The target is the ribonuclease P protein component: MIVHLAVLSSPEVKRIQEEPRVGFVVSKKVGNSVVRSRTKRRLREIMRARLDSLPAYASVIVRTRAGINEIDHDTLVGEVDSALASALRKLERRTAKKEGAQG

The starting binder is a nanobody, numbered sequentially along its chain: QVQLQESGGGLVQAGGSLRLSCAASGRTDNLYNMAWFRQTPGKEREFVAAIYWKSGVTLYADSVKGRLTISRGNAKNTVSLQMNVLKPDDTAVYYCAAKLVSGSTSERYWGQGTQVTVSS

This is the structural model for those sequences.
Amino acid sequence: MIVHLAVLSSPEVKRIQEEPRVGFVVSKKVGNSVVRSRTKRRLREIMRARLDSLPAYASVIVRTRAGINEIDHDTLVGEVDSALASALRKLERRTAKKEGAQG
Amino acid sequence: QVQLQESGGGLVQAGGSLRLSCAASGRTDNLYNMAWFRQTPGKEREFVAAIYWKSGVTLYADSVKGRLTISRGNAKNTVSLQMNVLKPDDTAVYYCAAKLVSGSTSERYWGQGTQVTVSS
């Protein structure tokens, strides 16, 4: 599982998107449309609890891998949190080198 | 059932320094992050800095980058905000916030705030 996190800096985007936004990319390898919809719902519920703790103007893309539909809830939560921590660390490194990013 | 207590606010001249502290007590087992926000009268509360508890990641608002530093304090479940090279624009009530996350549920708690006043 990979989480992509970006903070948007364009004045136009900031005016339109004041709240963090999240999208999900669930691979066809996960299963049929029913399985993929269930997987997306599970991920959305987990991310909802964390979304308002992300930087303002953040855009988050959660990208799944094969087999994600077969793991239990606690394991899925752990994978989400690990991937999100990695994404936040990348953001921290970018903001330490550049101006304009926000937490 | 988490209580947050800020301390360290006060009056300081421009260019000066202050160190704010916030201690979280109560049920803190699922602490996800702690953060500082600030608010001036007539304006919306603005994000200042956050520290994510497990990863140690820190993030800052552009307006304070390089001048303010968030870190974990020496005491359990404590964060500090070191404020250097203070400007009159930094005058505000500073609020500590804590977010606890367990699985798919979360709770957010706020402190009462501490006044920081920067005179020219």

All structures and binding outcomes here are computational estimates, and none has been measured.

Round 1 tests Val57Phe in the binder's CDR2, and predicted affinity falls sharply. Valine rests against target Leu88, Arg89 and Glu92, whereas the phenylalanine variant cannot be placed reliably. The ring may be too bulky to sit against this helix, and the starting design remains the template.

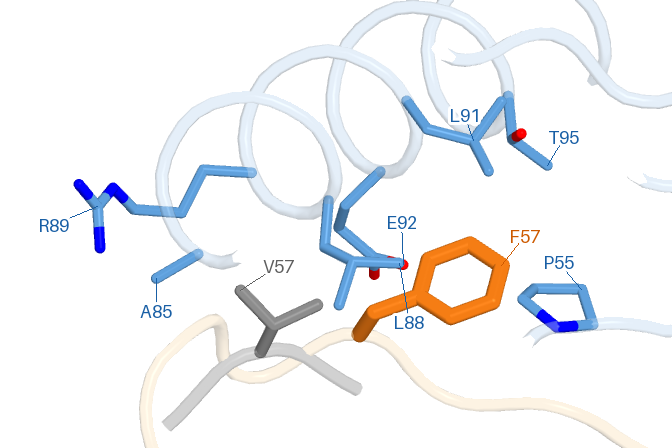
Val57Phe near target Leu88, Arg89 and Glu92, with the old side chain in gray, the new one in orange and target residues in blue. These views use one predicted model apiece and draw its polar contacts as dashes; a bond that most other predictions lack is treated as absent in the text.

In round 2, Gly103Ile in CDR3 is strongly disfavored by the calculation. The glycine backbone hydrogen-bonds to target Arg50, and with isoleucine no dependable binding mode emerges. A side chain here probably obstructs the close approach or backbone shape that the bond requires.

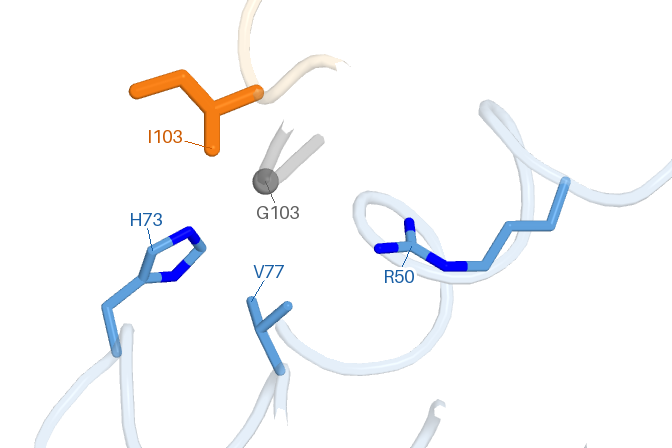
Gly103Ile overlaid on the template's pose, beside target Arg50, His73 and Val77.

Round 3 makes Thr105Trp in CDR3, which is far inferior by the score. Threonine only grazes target Ala49, yet tryptophan leaves the binder's placement uncertain. So slight a contact does not explain the loss, though the large indole may disturb the loop.

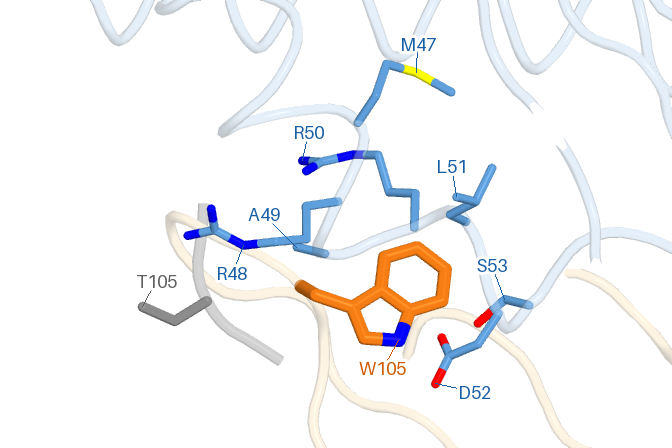
Thr105Trp overlaid on the template's pose, near target Arg48, Ala49 and Asp52.

Tyr52Ile in CDR2, the replacement in round 4, is predicted to weaken binding greatly. Tyrosine hydrogen-bonds to the backbone of target Ser53 and lies against target Leu88. Isoleucine is shorter and has no hydroxyl, which may be why it yields no convincing complex.

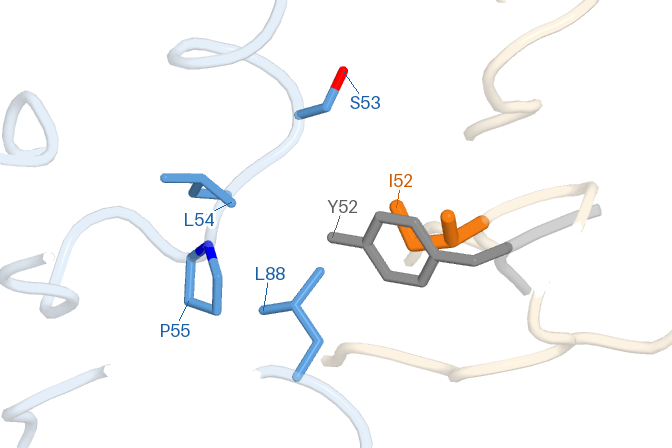
Tyr52Ile with target Ser53, Leu54, Pro55 and Leu88.

Round 5 introduces Lys99Tyr in CDR3, and predicted affinity rises. Lysine forms a salt bridge with target Asp52 and hydrogen bonds to target Ser53 and the Ala49 backbone. Tyrosine keeps the backbone bond and packs against all three residues, suggesting that covering this patch is worth more than pairing charges, which carries a cost in shedding water. Lys99Tyr joins the template.

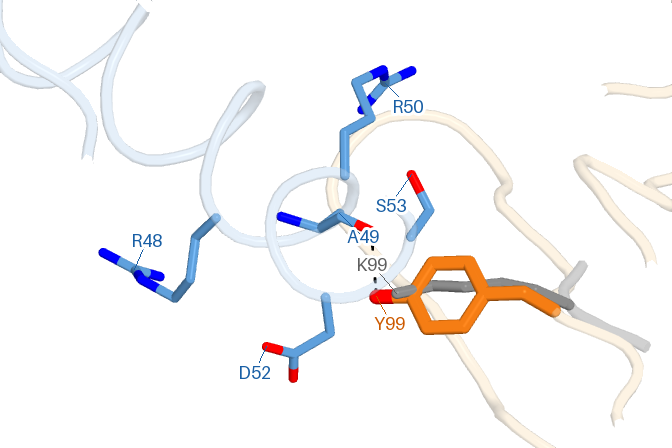
Lys99Tyr with target Ala49, Asp52 and Ser53.

In round 6, Leu59Phe in CDR2 is inferior by the score. Leucine touches target Pro55, Leu91 and Glu92. Phenylalanine trades Glu92 for target Leu88, while the backbone of binder Ser55 gains a hydrogen bond to target Arg89. The new contacts apparently do not make up for leucine's fit, and Leu59 stays.

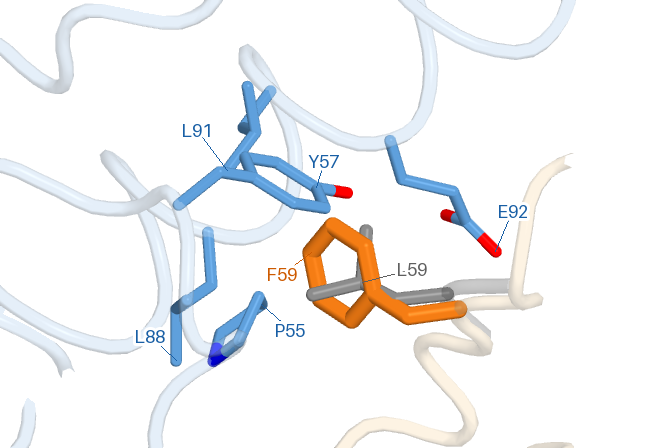
Leu59Phe among target Pro55, Leu88, Leu91 and Glu92.

Round 7 tries Ser104Tyr in CDR3, and the calculation strongly disfavors it. Serine lightly brushes target Glu45, Ile46, Ala49, Arg50 and His73, while the tyrosine variant finds no trustworthy position. With these neighbors so near, there may be room for only a small residue.

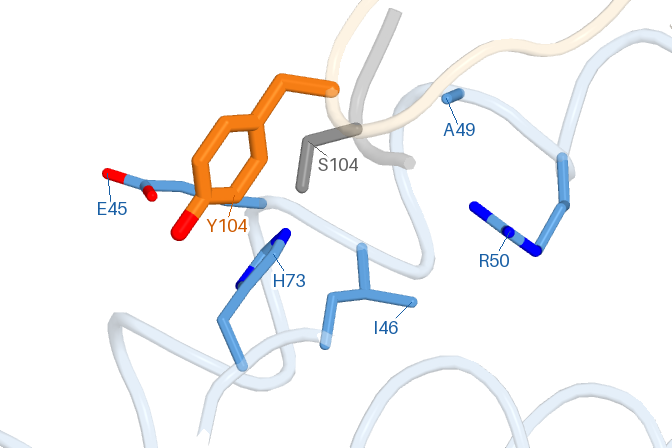
Ser104Tyr overlaid on the template's pose, near target Glu45, Ile46 and His73.

With Tyr32Trp in CDR1, round 8 leaves predicted affinity essentially unchanged. Tyrosine lies against target Arg50 and Ser53 and hydrogen-bonds to Asp81. Tryptophan covers target Arg50, Asp81 and Leu84 and bonds to Ser53 instead. Either aromatic side chain, each with a hydrogen-bond donor, seems to serve, and the template keeps Tyr32.

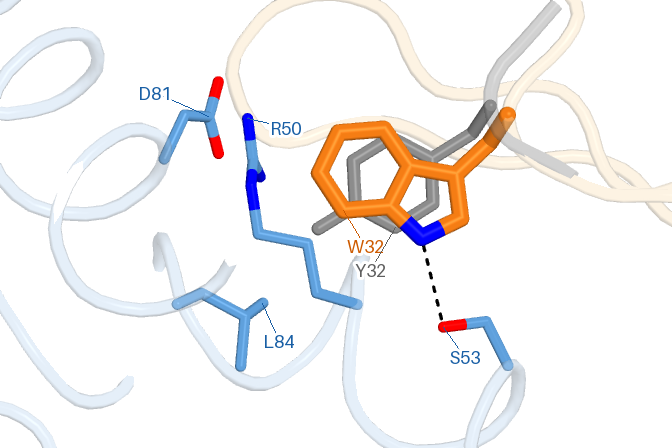
Tyr32Trp with target Arg50, Ser53, Asp81 and Leu84.

Round 9 brings Asn33His in CDR1, which is predicted to weaken binding. Both residues hydrogen-bond to the backbone of target Ser53, and histidine adds packing there. These contacts do not account for the decline, and Asn33 is retained.

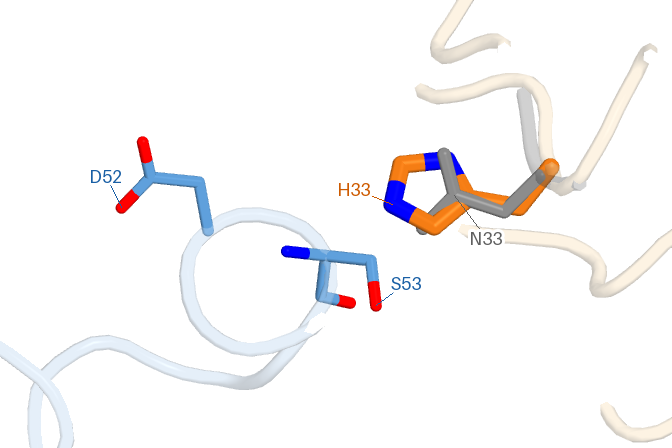
Asn33His beside target Asp52 and Ser53.

Val101Tyr in CDR3, made in round 10, is far inferior by the score. Valine sits against target Arg50, but with tyrosine the complex is no longer modelled with confidence. The longer side chain plausibly pushes the loop off the target helix.

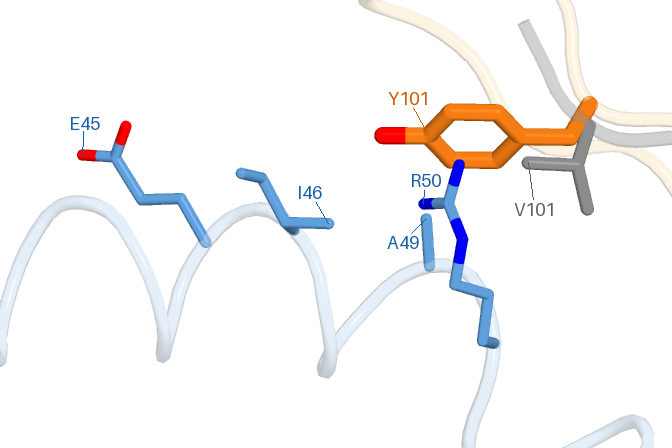
Val101Tyr overlaid on the template's pose, near target Glu45, Ile46, Ala49 and Arg50.

Round 11 tests Tyr99Val in CDR3, and the calculation favors it. Valine gives up tyrosine's hydrogen bond and packing with target Ala49 but still meets target Asp52 and Ser53. Nearby, binder Asn33 now presses on Ser53 and binder Arg108 on Asp52, while binder Val101 leaves target Arg50. In the framework, binder Lys65 gains a hydrogen bond to the backbone of target Thr95, and binder Gly66 loses its backbone bond to target Glu99. A compact, uncharged residue may let its neighbors settle closer to the target. Val99 replaces Tyr99 in the template.

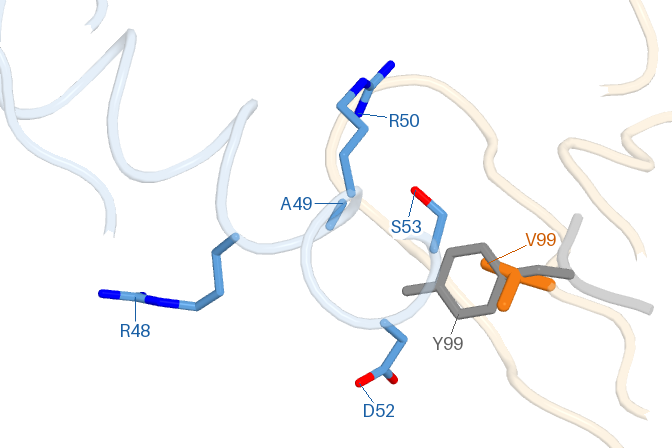
Tyr99Val with target Ala49, Asp52 and Ser53.

In round 12 the replacement is Val101Gly in CDR3, and predicted affinity falls steeply. In this template valine contacts target Ala49, and without its side chain no reliable arrangement is found. Glycine removes packing surface and adds flexibility. Together with the tyrosine result, this suggests a need for an intermediate size.

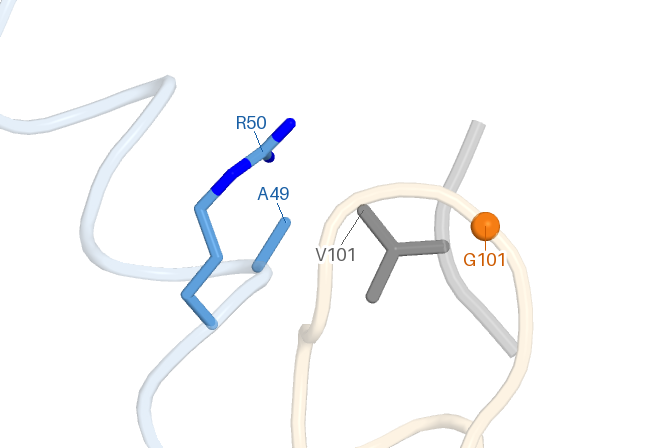
Val101Gly overlaid on the template's pose, beside target Ala49 and Arg50.

Round 13 makes Gly103Gln in CDR3, which is predicted to weaken binding markedly. The backbone bond to target Arg50 disappears, glutamine finds no lasting partner, and the binder shifts on the target. Hydrogen bonds from binder Lys65 to target Thr95 and from binder Ser104 to target His73 also go. Since polar and hydrophobic side chains both fare poorly here, glycine's small size or backbone freedom is probably what matters.

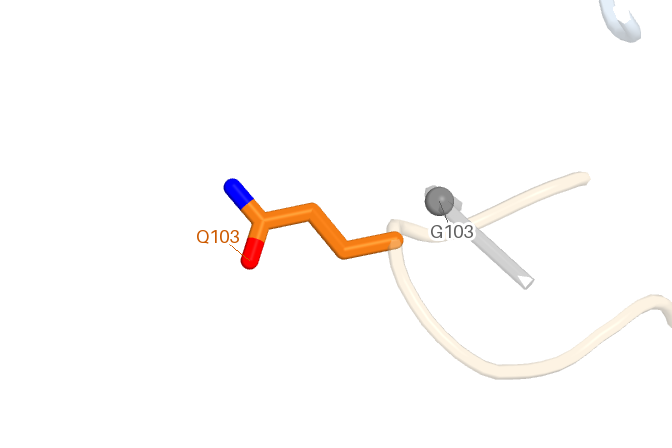
Gly103Gln with the template overlaid on the variant's pose and no target residue near enough to draw.

Tyr52Phe in CDR2 follows in round 14 and is strongly disfavored by the calculation. The ring still meets target Ser53 and Leu88 and adds Leu54, but the hydrogen bond to the Ser53 backbone is gone. Binder Val99 and Arg108 stop packing against target Asp52, although binder Ser106 gains a bond to it. Binder Lys65 loses its bond to target Thr95 and approaches the like charge of target Lys14. As only a hydroxyl is removed, and isoleucine also lacks one, that group appears to hold the interface in register.

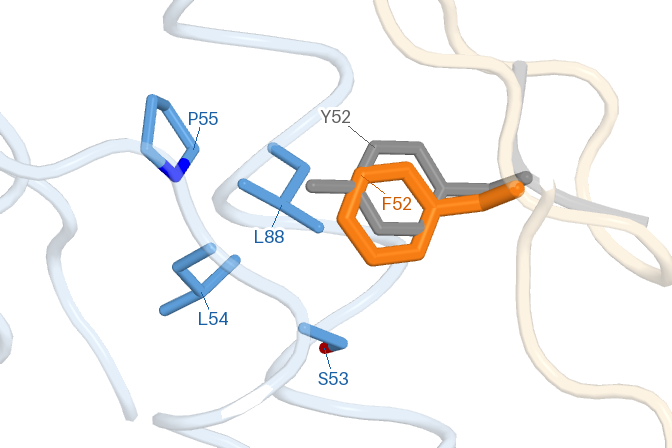
Tyr52Phe with target Ser53, Leu54, Pro55 and Leu88.

Round 15 introduces Tyr32Leu in CDR1, with a large fall in predicted affinity. Leucine retains contact with target Ser53 but loses the packing on Arg50 and the bond to Asp81. Binder Tyr52 gains a hydrogen bond to target Ser53 and binder Val101 touches target Arg50, while binder Ser104 loses its bond to target His73. Hydrophobic bulk alone seems a poor substitute for a long ring with a polar tip.

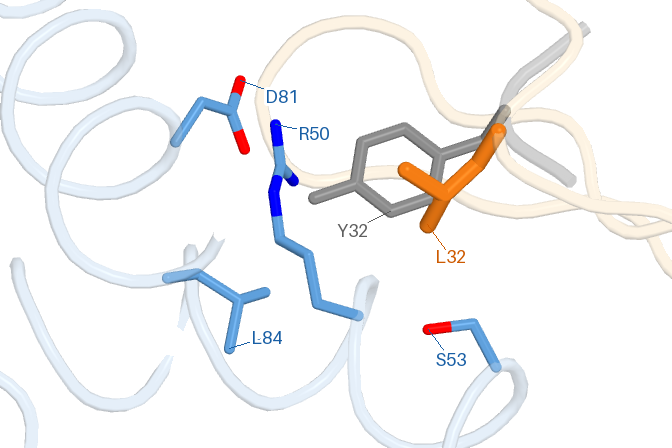
Tyr32Leu with target Arg50, Ser53, Asp81 and Leu84.

In round 16, Tyr32Ala in CDR1 is far inferior by the score. Of tyrosine's target partners, Arg50, Ser53 and Asp81, alanine just reaches Ser53. The salt bridge from binder Arg108 to target Asp52 breaks, as does the bond from binder Lys65 to target Thr95. The aromatic residue may therefore also steady contacts beyond its own.

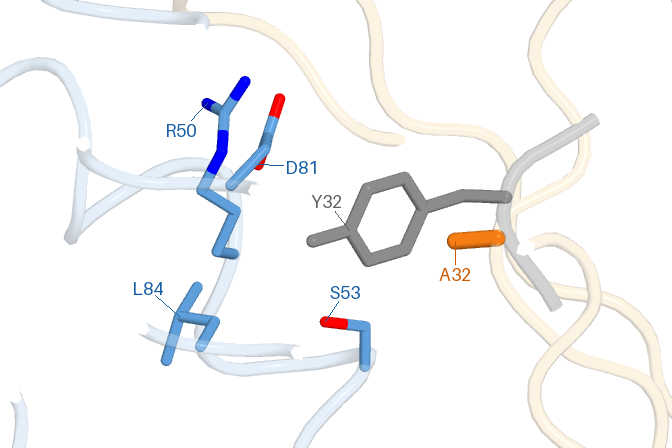
Tyr32Ala with target Arg50, Ser53, Asp81 and Leu84.

Round 17 tries Val57Glu in CDR2, which is predicted to weaken binding severely. Valine's packing against target Leu88, Arg89 and Glu92 gives way to a poorly defined complex. Glutamate could in principle pair with Arg89, but it brings charge close to nonpolar Leu88 and acidic Glu92. Alongside the phenylalanine result, this points to a site suited to a small hydrophobic residue.

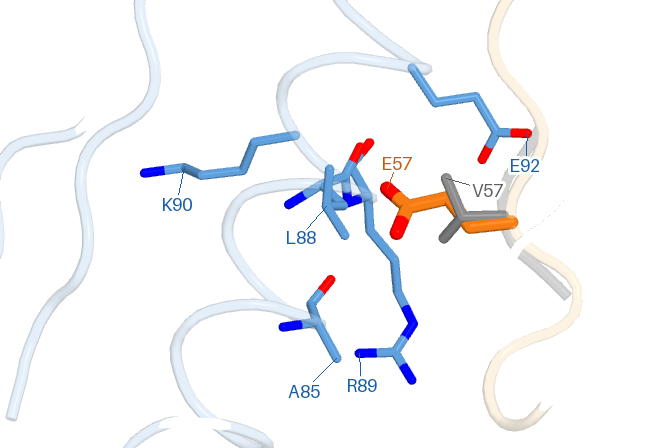
Val57Glu overlaid on the template's pose, near target Leu88, Arg89 and Glu92.

The best design is the template from round 11, which differs from the start only by Lys99Val and is far superior to it by the score: QVQLQESGGGLVQAGGSLRLSCAASGRTDNLYNMAWFRQTPGKEREFVAAIYWKSGVTLYADSVKGRLTISRGNAKNTVSLQMNVLKPDDTAVYYCAAVLVSGSTSERYWGQGTQVTVSS

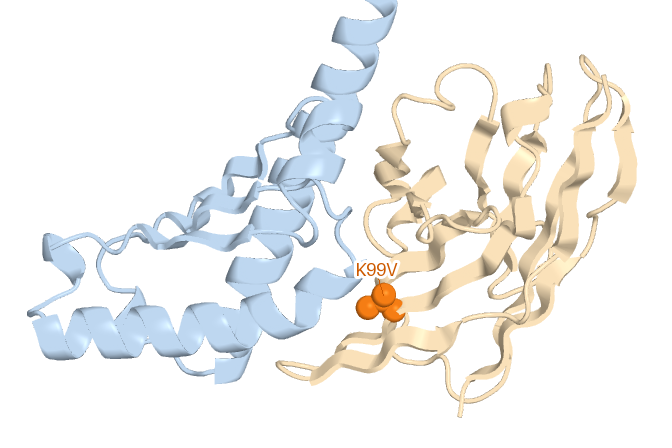
The final complex, with the target in pale blue, the binder in pale orange and the Lys99Val side chain as orange spheres.

The predictions favor a binder that fits closely around target Ala49, Arg50, Asp52 and Ser53 while also resting on the helix bearing Leu88 and Glu92. At binder position 99, they prefer compact, nonpolar valine to tyrosine, and either to lysine despite its salt bridge. Binder Arg108 still supplies a charged partner for target Asp52. They favor tyrosine at binder position 52, with its hydroxyl reaching the target backbone, and an aromatic hydrogen-bond donor, tyrosine or tryptophan, at position 32.

Elsewhere on the binder, the preferred residues among those tried are valine at 57 and 101, leucine at 59, asparagine at 33, glycine at 103, and the small serine and threonine at 104 and 105. The calculations argue against large rings at 57, 59, 101, 104 and 105, a negative charge at 57, adding a side chain at 103 or removing the one at 101, and trimming the tyrosines at 32 and 52.